# Mutations of a minibinder against a DUF2917 protein

A tryptophan on a β-strand marks the site studied here on a DUF2917 domain-containing protein from *Roseateles* sp. Its broad ring offers a surface to pack against, while nearby loops present prolines, aspartates and exposed backbone.

Target sequence: MVLPTDGRPIELRLKRPVRLRVFGGRAWITRAGWPDDHWLEPGQTLDLPAPPGWYGWRLVVSGEGASLVTLKAETLD

Starting binder sequence: DDIKEIKNNLNILEKEYDDDNIKEAKKYFDEAFKLLKQGGSKAEIRKLIKTGLDYLVEAQRGGIESSLLYQVFRLARRIIQGL

Predicted complex (target, then binder):
């Protein structure tokens, strides 16, 4: 998916474990209501475990880069 | 200065939209910046900023579309990165 690079975040709901990768720039990844945040760089992965409940993870993500920034999620199950 | 710009943008947004989520976000950002000036706990500062950002996400869900808001997101994540 394409991430805005002007600071605008996108909300994602993930109900399964995933591996995240970013292309074209870097992504700031947080979970709504949780204190931790992650900067994901090209060549890095971030593995998110199965969410603790049926609501899923409510992710808030945004991109930074001079070109098109894309975030990809690969299901781990 | 990123802090000054965040404060200015939030003040403009509060006047323009009269939104409770923006008001709440300002409170958390103000407390975070107070702790930052005092040399407070980085973990608490990060938590306060993230809480403020969560309120701004709610304001965006409520229909606010503004480059001033997007700039606050961008500047705040930069501050968190520098902690």
């Amino acid at each position: 998916m394409v991430l805005p690079t002007d600071g605008r975040p996108i909300e994602l709901r993930l109900k399964r474990p995933v591996r995240l990768r970013v292309f074209g720039g870097r992504a700031w990844i947080t979970r709504a209501g949780w204190p931790d945040d992650h900067w994901l760089e090209p060549g890095q992965t971030l593995d998110l475990p199965a969410p603790p409940g049926w609501y899923g993870w409510r992710l808030v993500v945004s991109g930074e880069g001079a070109s098109l920034v894309t975030l990809k999620a690969e299901t781990l199950d | 200065d990123d802090i000054k710009e965040i404060k200015n943008n939030l003040n403009i947004l509060e006047k323009e939209y009269d939104d409770d989520n923006i008001k709440e976000a300002k409170k958390y950002f103000d407390e975070a910046f107070k702790l930052l000036k005092q040399g407070g706990s980085k973990a608490e500062i990060r938590k306060l900023i993230k809480t403020g950002l969560d309120y701004l996400v709610e304001a965006q869900r409520g229909g606010i579309e503004s480059s001033l808001l997007y700039q606050v997101f961008r500047l705040a994540r930069r501050i968190i990165q520098g902690l």

All structures and binding effects described here are computed, not measured.

The 83-residue binder meets the target through helices 3 and 4, with its Leu53, Arg77 and Ile80 resting on that tryptophan, Trp28. On one side, binder Arg46, Lys50 and Asp54 face the target loop from Ala32 to Asp37. On another, binder Gln60, Tyr70, Phe73 and Arg74 face the target loop from Asp6 to Pro9. Each variant is made from, and compared with, the best design so far, called the current lead.

## Glutamate 58 to proline and arginine 77 to histidine

Pro58 with His77 probably impairs binding severely, according to the prediction, and no reliable complex emerges. In the starting binder, Glu58 pairs with target Arg58, while Arg77 lies against target Trp28 and Trp39 and hydrogen-bonds to Ser62 and the Gly63 backbone. Proline may distort helix 3, and histidine lacks arginine's reach, but the effects cannot be separated.

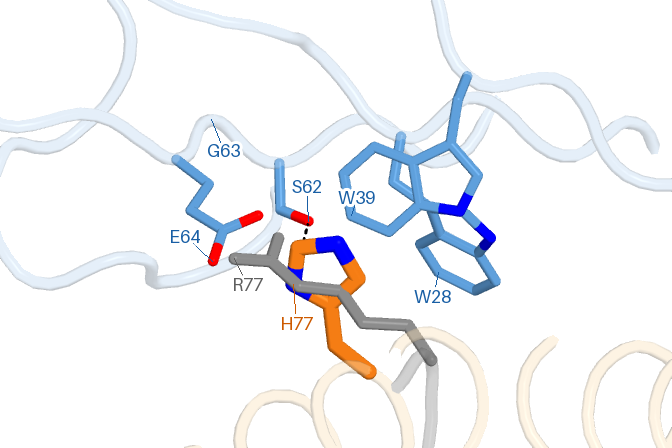
Arginine 77 (gray) to histidine (orange) is shown with target Trp28, Trp39, Ser62 and Gly63 (blue). Here and below, any dashes link polar atoms that lie close in one sampled model; the text follows the consensus of the predictions, so the two can differ.

## Phenylalanine 73 to tryptophan and arginine 74 to phenylalanine

Introduced into helix 4, Trp73 and Phe74 give a much lower predicted affinity, with no dependable pose. The original Phe73 touches target Pro9, and Arg74 touches target Gly7. Added bulk beside this loop or the lost positive charge could be responsible.

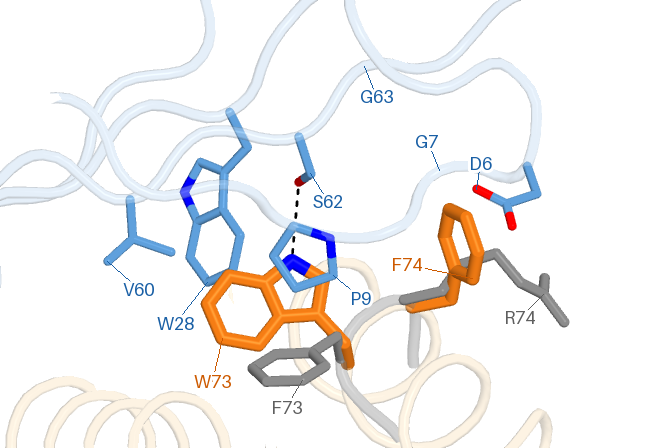
Phenylalanine 73 to tryptophan and arginine 74 to phenylalanine appear with target Gly7, Pro9 and Trp28.

## Arginine 74 to glutamine

With arginine 74 to glutamine alone, modelled binding gets far worse, and the binder's placement becomes uncertain. Arginine lies against target Gly7, next to the acidic Asp6. Glutamine is still polar but is shorter and neutral, which suggests that this loop prefers a long, positive side chain.

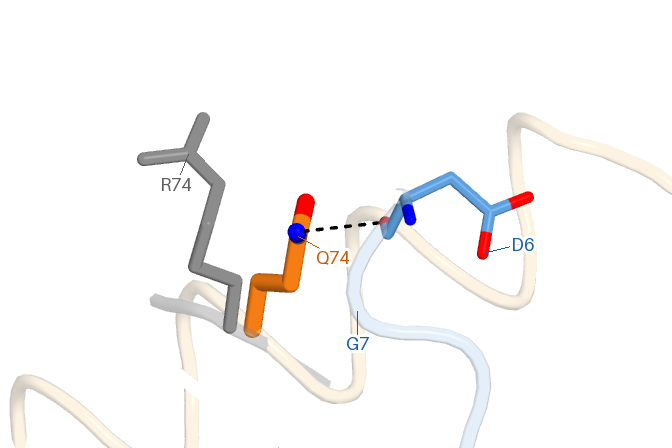
Arginine 74 to glutamine is shown beside target Asp6 and Gly7.

## Isoleucine 12 to lysine, glutamine 60 to methionine and phenylalanine 73 to tyrosine

Together, Lys12, Met60 and Tyr73 are expected to improve binding, and this variant becomes the current lead. Position 12, on helix 1, has no lasting target contact before or after. Met60 gives up glutamine's hydrogen bond to the target Pro9 backbone but still rests on that residue, while Tyr73 keeps its Pro9 contact and also reaches target Trp28.

Elsewhere, binder Lys50 gains contact with target Pro35 and binder Arg74 bonds to the target Asp6 backbone, whereas binder Tyr70 leaves target Asp6 and Gly7. Better packing around the target's Pro9 is plausible, though no single mutation can be credited.

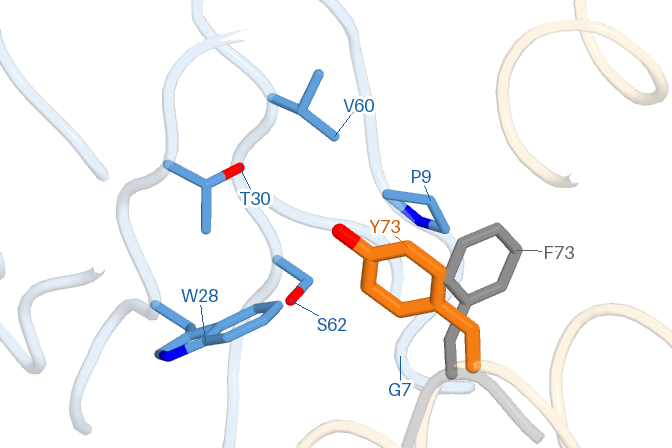
Phenylalanine 73 to tyrosine is shown with target Pro9, Trp28 and Ser62.

## Aspartate 54 to tryptophan and arginine 61 to asparagine

Against the target, the variant with Trp54 and Asn61 is predicted to perform far worse than the current lead. Tryptophan replaces a hydrogen bond to the target Gly33 backbone with packing on target Thr30, Arg31, Ala32, Arg58 and Val60. Asn61 removes a positive charge near target Arg13 and Arg58 and bonds to target Glu11. These apparent gains do not explain the result. One possible cost is the shift of binder Lys50 from target Thr30 and Arg31 toward Asp36 and Asp37.

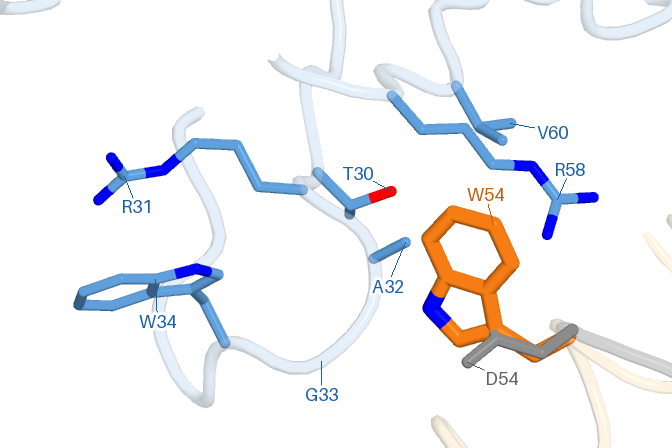
Aspartate 54 to tryptophan appears among target Thr30, Ala32, Gly33 and Arg58.

## Leucine 53 to phenylalanine

The computed effect of leucine 53 to phenylalanine is a large drop in affinity. Either side chain reaches from helix 3 to target Trp28, but binder Lys50 now loses target Pro35, and binder Asp54 loses its bond to target Gly33. The larger ring may hold the helix away from that loop.

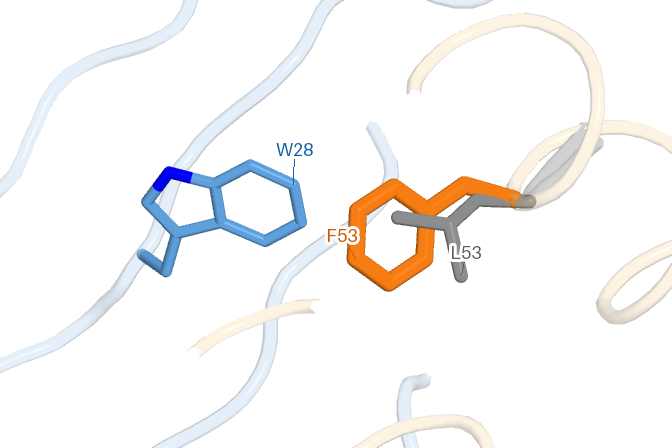
Leucine 53 to phenylalanine is shown beside target Trp28.

## Arginine 46 to glutamine and glutamate 58 to glutamine

Glutamines at 46 and 58 probably impair binding greatly, as modelled. Position 46 trades a salt bridge with target Asp37 for a hydrogen bond to the Pro35 backbone. Position 58 disengages, losing both its salt bridge with target Arg58 and its unfavorable proximity to target Glu11. Binder Arg74 also stops packing against target Asp6. The lost charge pairs are a likely cause, in unknown proportion.

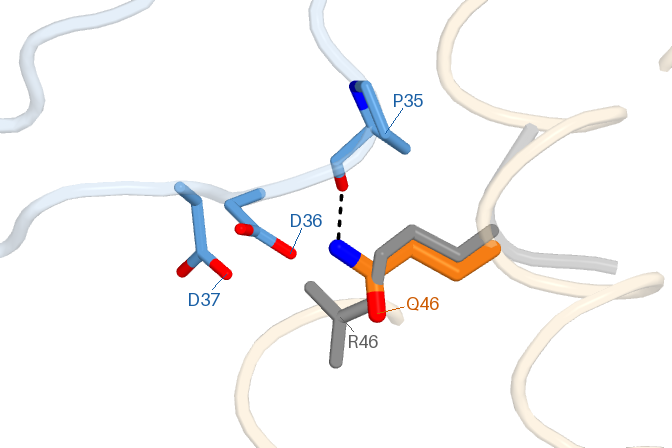
Arginine 46 to glutamine appears with target Pro35, Asp36 and Asp37.

## Glutamine 81 to glutamate

Placed near the end of helix 4, glutamine 81 to glutamate gives an improved predicted affinity and is carried forward. The side chain still lies against target Trp39, while its hydrogen bond with target Arg26 becomes a salt bridge. Because the two residues have nearly the same shape, the complementary charge is the likely benefit.

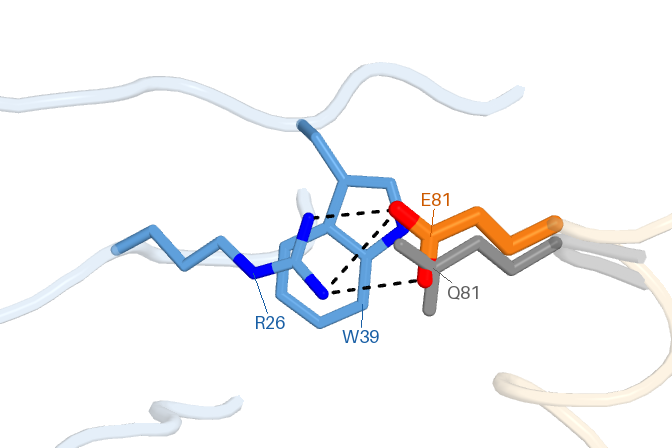
Glutamine 81 to glutamate is shown with target Arg26 and Trp39.

## Arginine 46 to methionine

In the case of arginine 46 to methionine, computed binding becomes much weaker, and no trustworthy pose is found. Methionine is long and flexible but cannot form arginine's salt bridge with target Asp37. Consistent with the earlier glutamine variant, this points to a need for positive charge here.

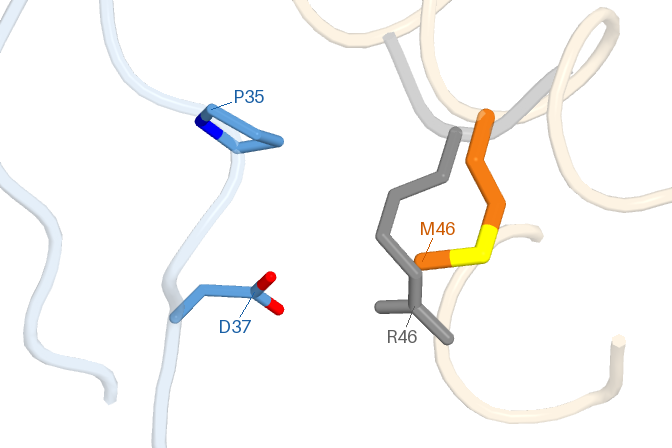
Arginine 46 to methionine appears beside target Pro35 and Asp37.

## Lysine 50 to methionine

Lysine 50 to methionine is expected to weaken binding sharply. Lysine lies against target Thr30 and Pro35 and hydrogen-bonds to the backbone of Arg31 and Trp34. Methionine holds no stable contact, and binder Lys47 also loses target Pro35. Lysine's ammonium group, a good donor to backbone carbonyls, appears to fasten helix 3 to this loop.

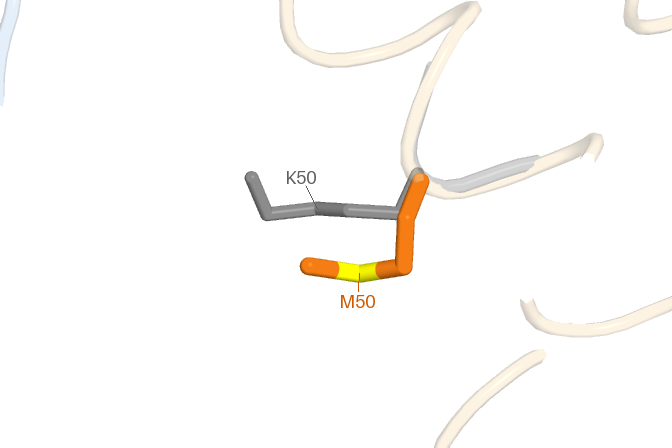
Lysine 50 to methionine is shown with the old binder laid onto the new pose and no target residue near enough to draw.

## Arginine 46 to methionine, leucine 53 to phenylalanine and glutamate 81 to methionine

The variant with Met46, Phe53 and Met81 performs far below the current lead in the prediction and has no well-defined pose. It removes the charges paired with target Asp37 and Arg26 and adds bulk at target Trp28. The first two mutations are each unfavorable alone, so little can be inferred about Met81.

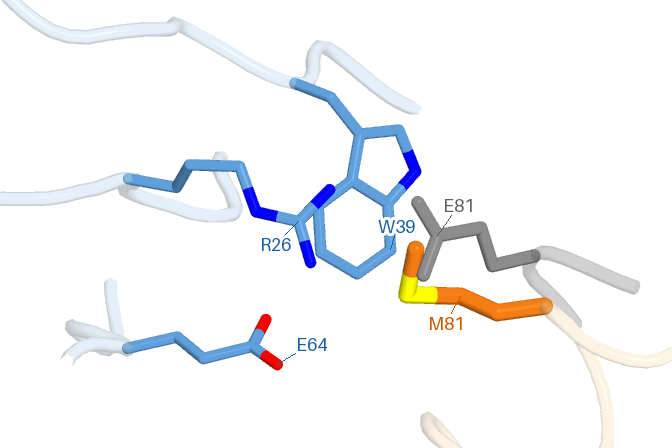
Glutamate 81 to methionine appears with target Arg26, Trp39 and Glu64.

## Lysine 50 to histidine

What lysine 50 to histidine does is lower the predicted affinity, though less drastically than methionine. Histidine touches target Trp28, Thr30, Pro35 and Asp37, bonding to Asp37 and the Pro35 backbone. However, lysine's bonds to target Arg31 and Trp34 disappear, as does the contact of binder Lys47 with target Pro35. The new interactions seem to compensate only in part.

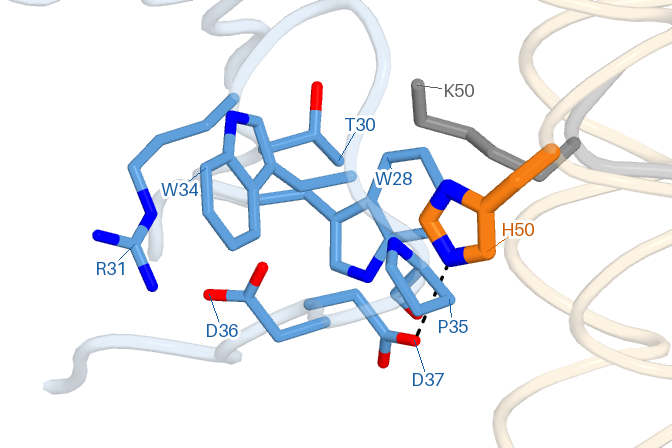
Lysine 50 to histidine is shown among target Thr30, Arg31, Trp34, Pro35 and Asp37.

## Lysine 50 to alanine, valine 57 to proline and tyrosine 70 to histidine

By computation, Ala50, Pro57 and His70 together probably impair binding severely, leaving the complex unresolved. Alanine cannot make lysine's backbone bonds, proline may bend helix 3 where valine meets target Glu11, and histidine replaces a larger ring resting on target Asp6 and Arg8. Any of these could contribute.

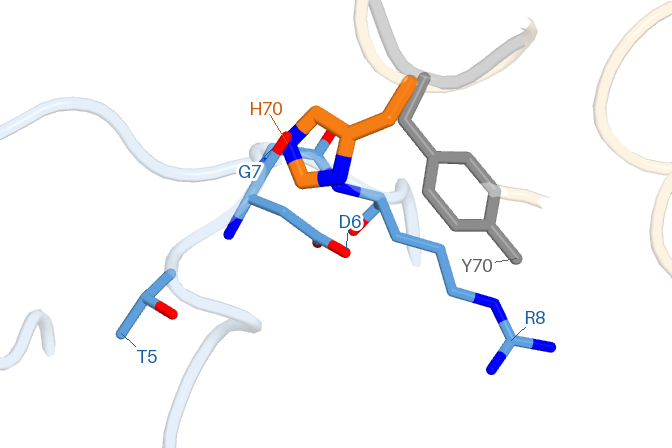
Tyrosine 70 to histidine appears near target Asp6 and Arg8, with the variant laid onto the earlier design's pose.

## Leucine 53 to valine and arginine 74 to lysine

Introduced together, Val53 and Lys74 give a higher predicted affinity, making this variant the current lead. Valine retains the contact with target Trp28. Lysine still touches target Gly7 and bonds to the Asp6 backbone, although it no longer packs against Asp6. Meanwhile, binder Val57 meets target Val60, and binder Tyr73 gains packing and a hydrogen bond with target Ser62. The smaller side chains may let the helices settle closer, but neither mutation is tested alone.

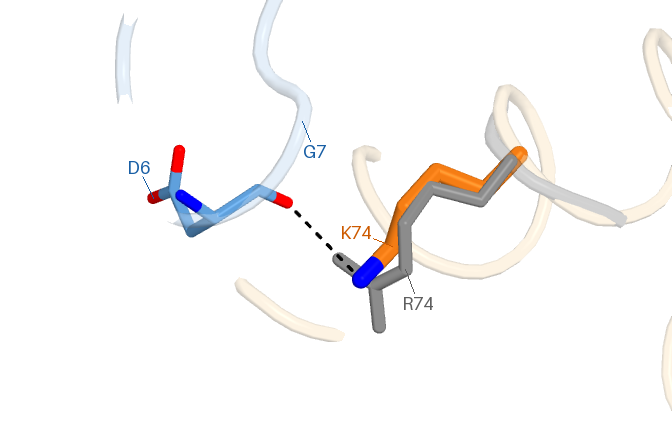
Arginine 74 to lysine is shown beside target Asp6 and Gly7.

## Tyrosine 73 to glutamate

As for tyrosine 73 to glutamate, modelled binding deteriorates greatly, and the binder cannot be placed reliably. Tyrosine covers target Pro9, Trp28 and Ser62 and hydrogen-bonds to the serine. Glutamate presumably fails to replace the ring, and burying its charge on this largely nonpolar patch would be costly.

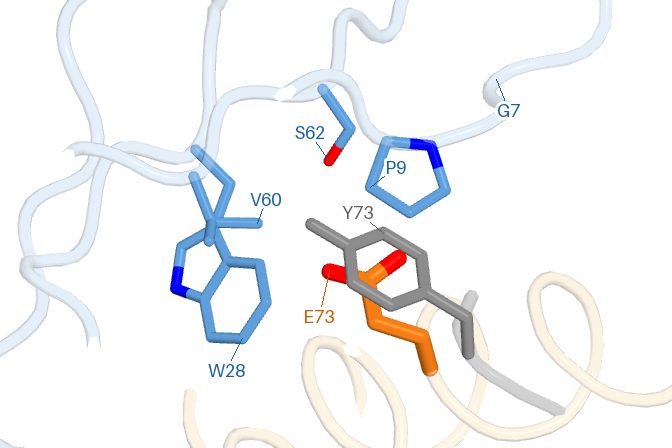
Tyrosine 73 to glutamate appears with target Pro9, Trp28 and Ser62.

## Lysine 74 to histidine and arginine 77 to glutamate

His74 with Glu77 is expected to weaken binding greatly, and yields no credible pose. Histidine, shorter and mostly neutral, may not reproduce lysine's bond to the target Asp6 backbone. Glutamate lacks the flat, positive group that suits arginine to target Trp28 and Trp39, and cannot donate its hydrogen bonds. The separate costs are unknown.

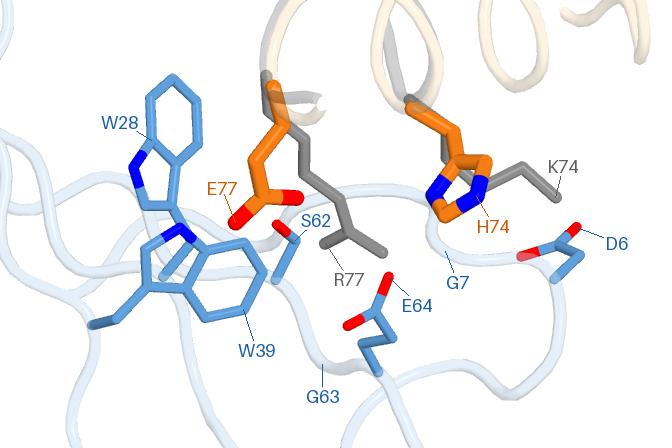
Lysine 74 to histidine and arginine 77 to glutamate appear with target Asp6, Trp28 and Trp39, the variant laid onto the earlier design's pose.

## Lysine 50 to arginine, methionine 60 to isoleucine and tyrosine 73 to phenylalanine

The variant with Arg50, Ile60 and Phe73 is predicted to fare much worse than the current lead. Arg50 bonds to the backbone of target Trp34, Pro35 and Asp36 but misses Arg31, and binder Asp54 loses its bond to target Gly33. Ile60 still touches target Pro9, while Phe73 keeps tyrosine's packing without the hydrogen bond to target Ser62. Either the altered grip on the loop or the missing hydroxyl could matter, and Ile60 is not excluded.

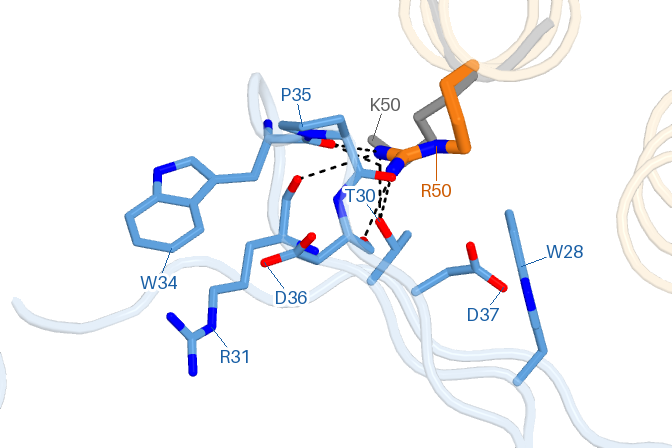
Lysine 50 to arginine is shown among target Arg31, Trp34, Pro35 and Asp36.

## The final design and what the target favors

The best design is the lead obtained with Val53 and Lys74, which also carries Lys12, Met60, Tyr73 and Glu81. It is predicted to bind far better than the starting binder, and its interface is modelled with confidence.

Final binder sequence: DDIKEIKNNLNKLEKEYDDDNIKEAKKYFDEAFKLLKQGGSKAEIRKLIKTGVDYLVEAMRGGIESSLLYQVYKLARRIIEGL

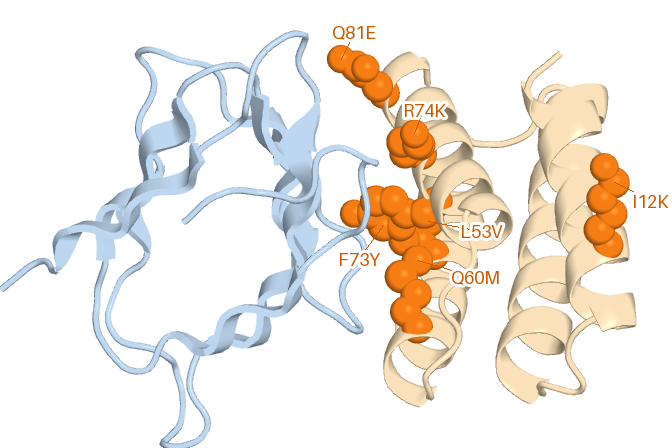
The final complex shows the target in pale blue, the binder in pale orange and the side chains that differ from the start as orange spheres.

The predictions favor a binder that surrounds target Trp28 with a compact aliphatic residue at 53, tyrosine at 73, arginine at 77 and isoleucine at 80, with nonpolar residues at 57 and 60 covering target Val60 and Pro9. Support for 57, 60 and 77 comes from contacts and combined mutations, and for 80 from contacts alone.

Around this core, they favor arginine at 46 opposite target Asp37, glutamate at 81 opposite target Arg26, and a long, positive residue at 74 beside target Asp6. Position 50 does best with lysine bonded to the backbone of target Arg31 and Trp34, and the final binder also keeps Asp54 bonded to target Gly33. The predictions argue against neutral residues at 46, 50 or 74, an aromatic ring at 53, a negative charge at 73 and, less certainly, proline within helix 3.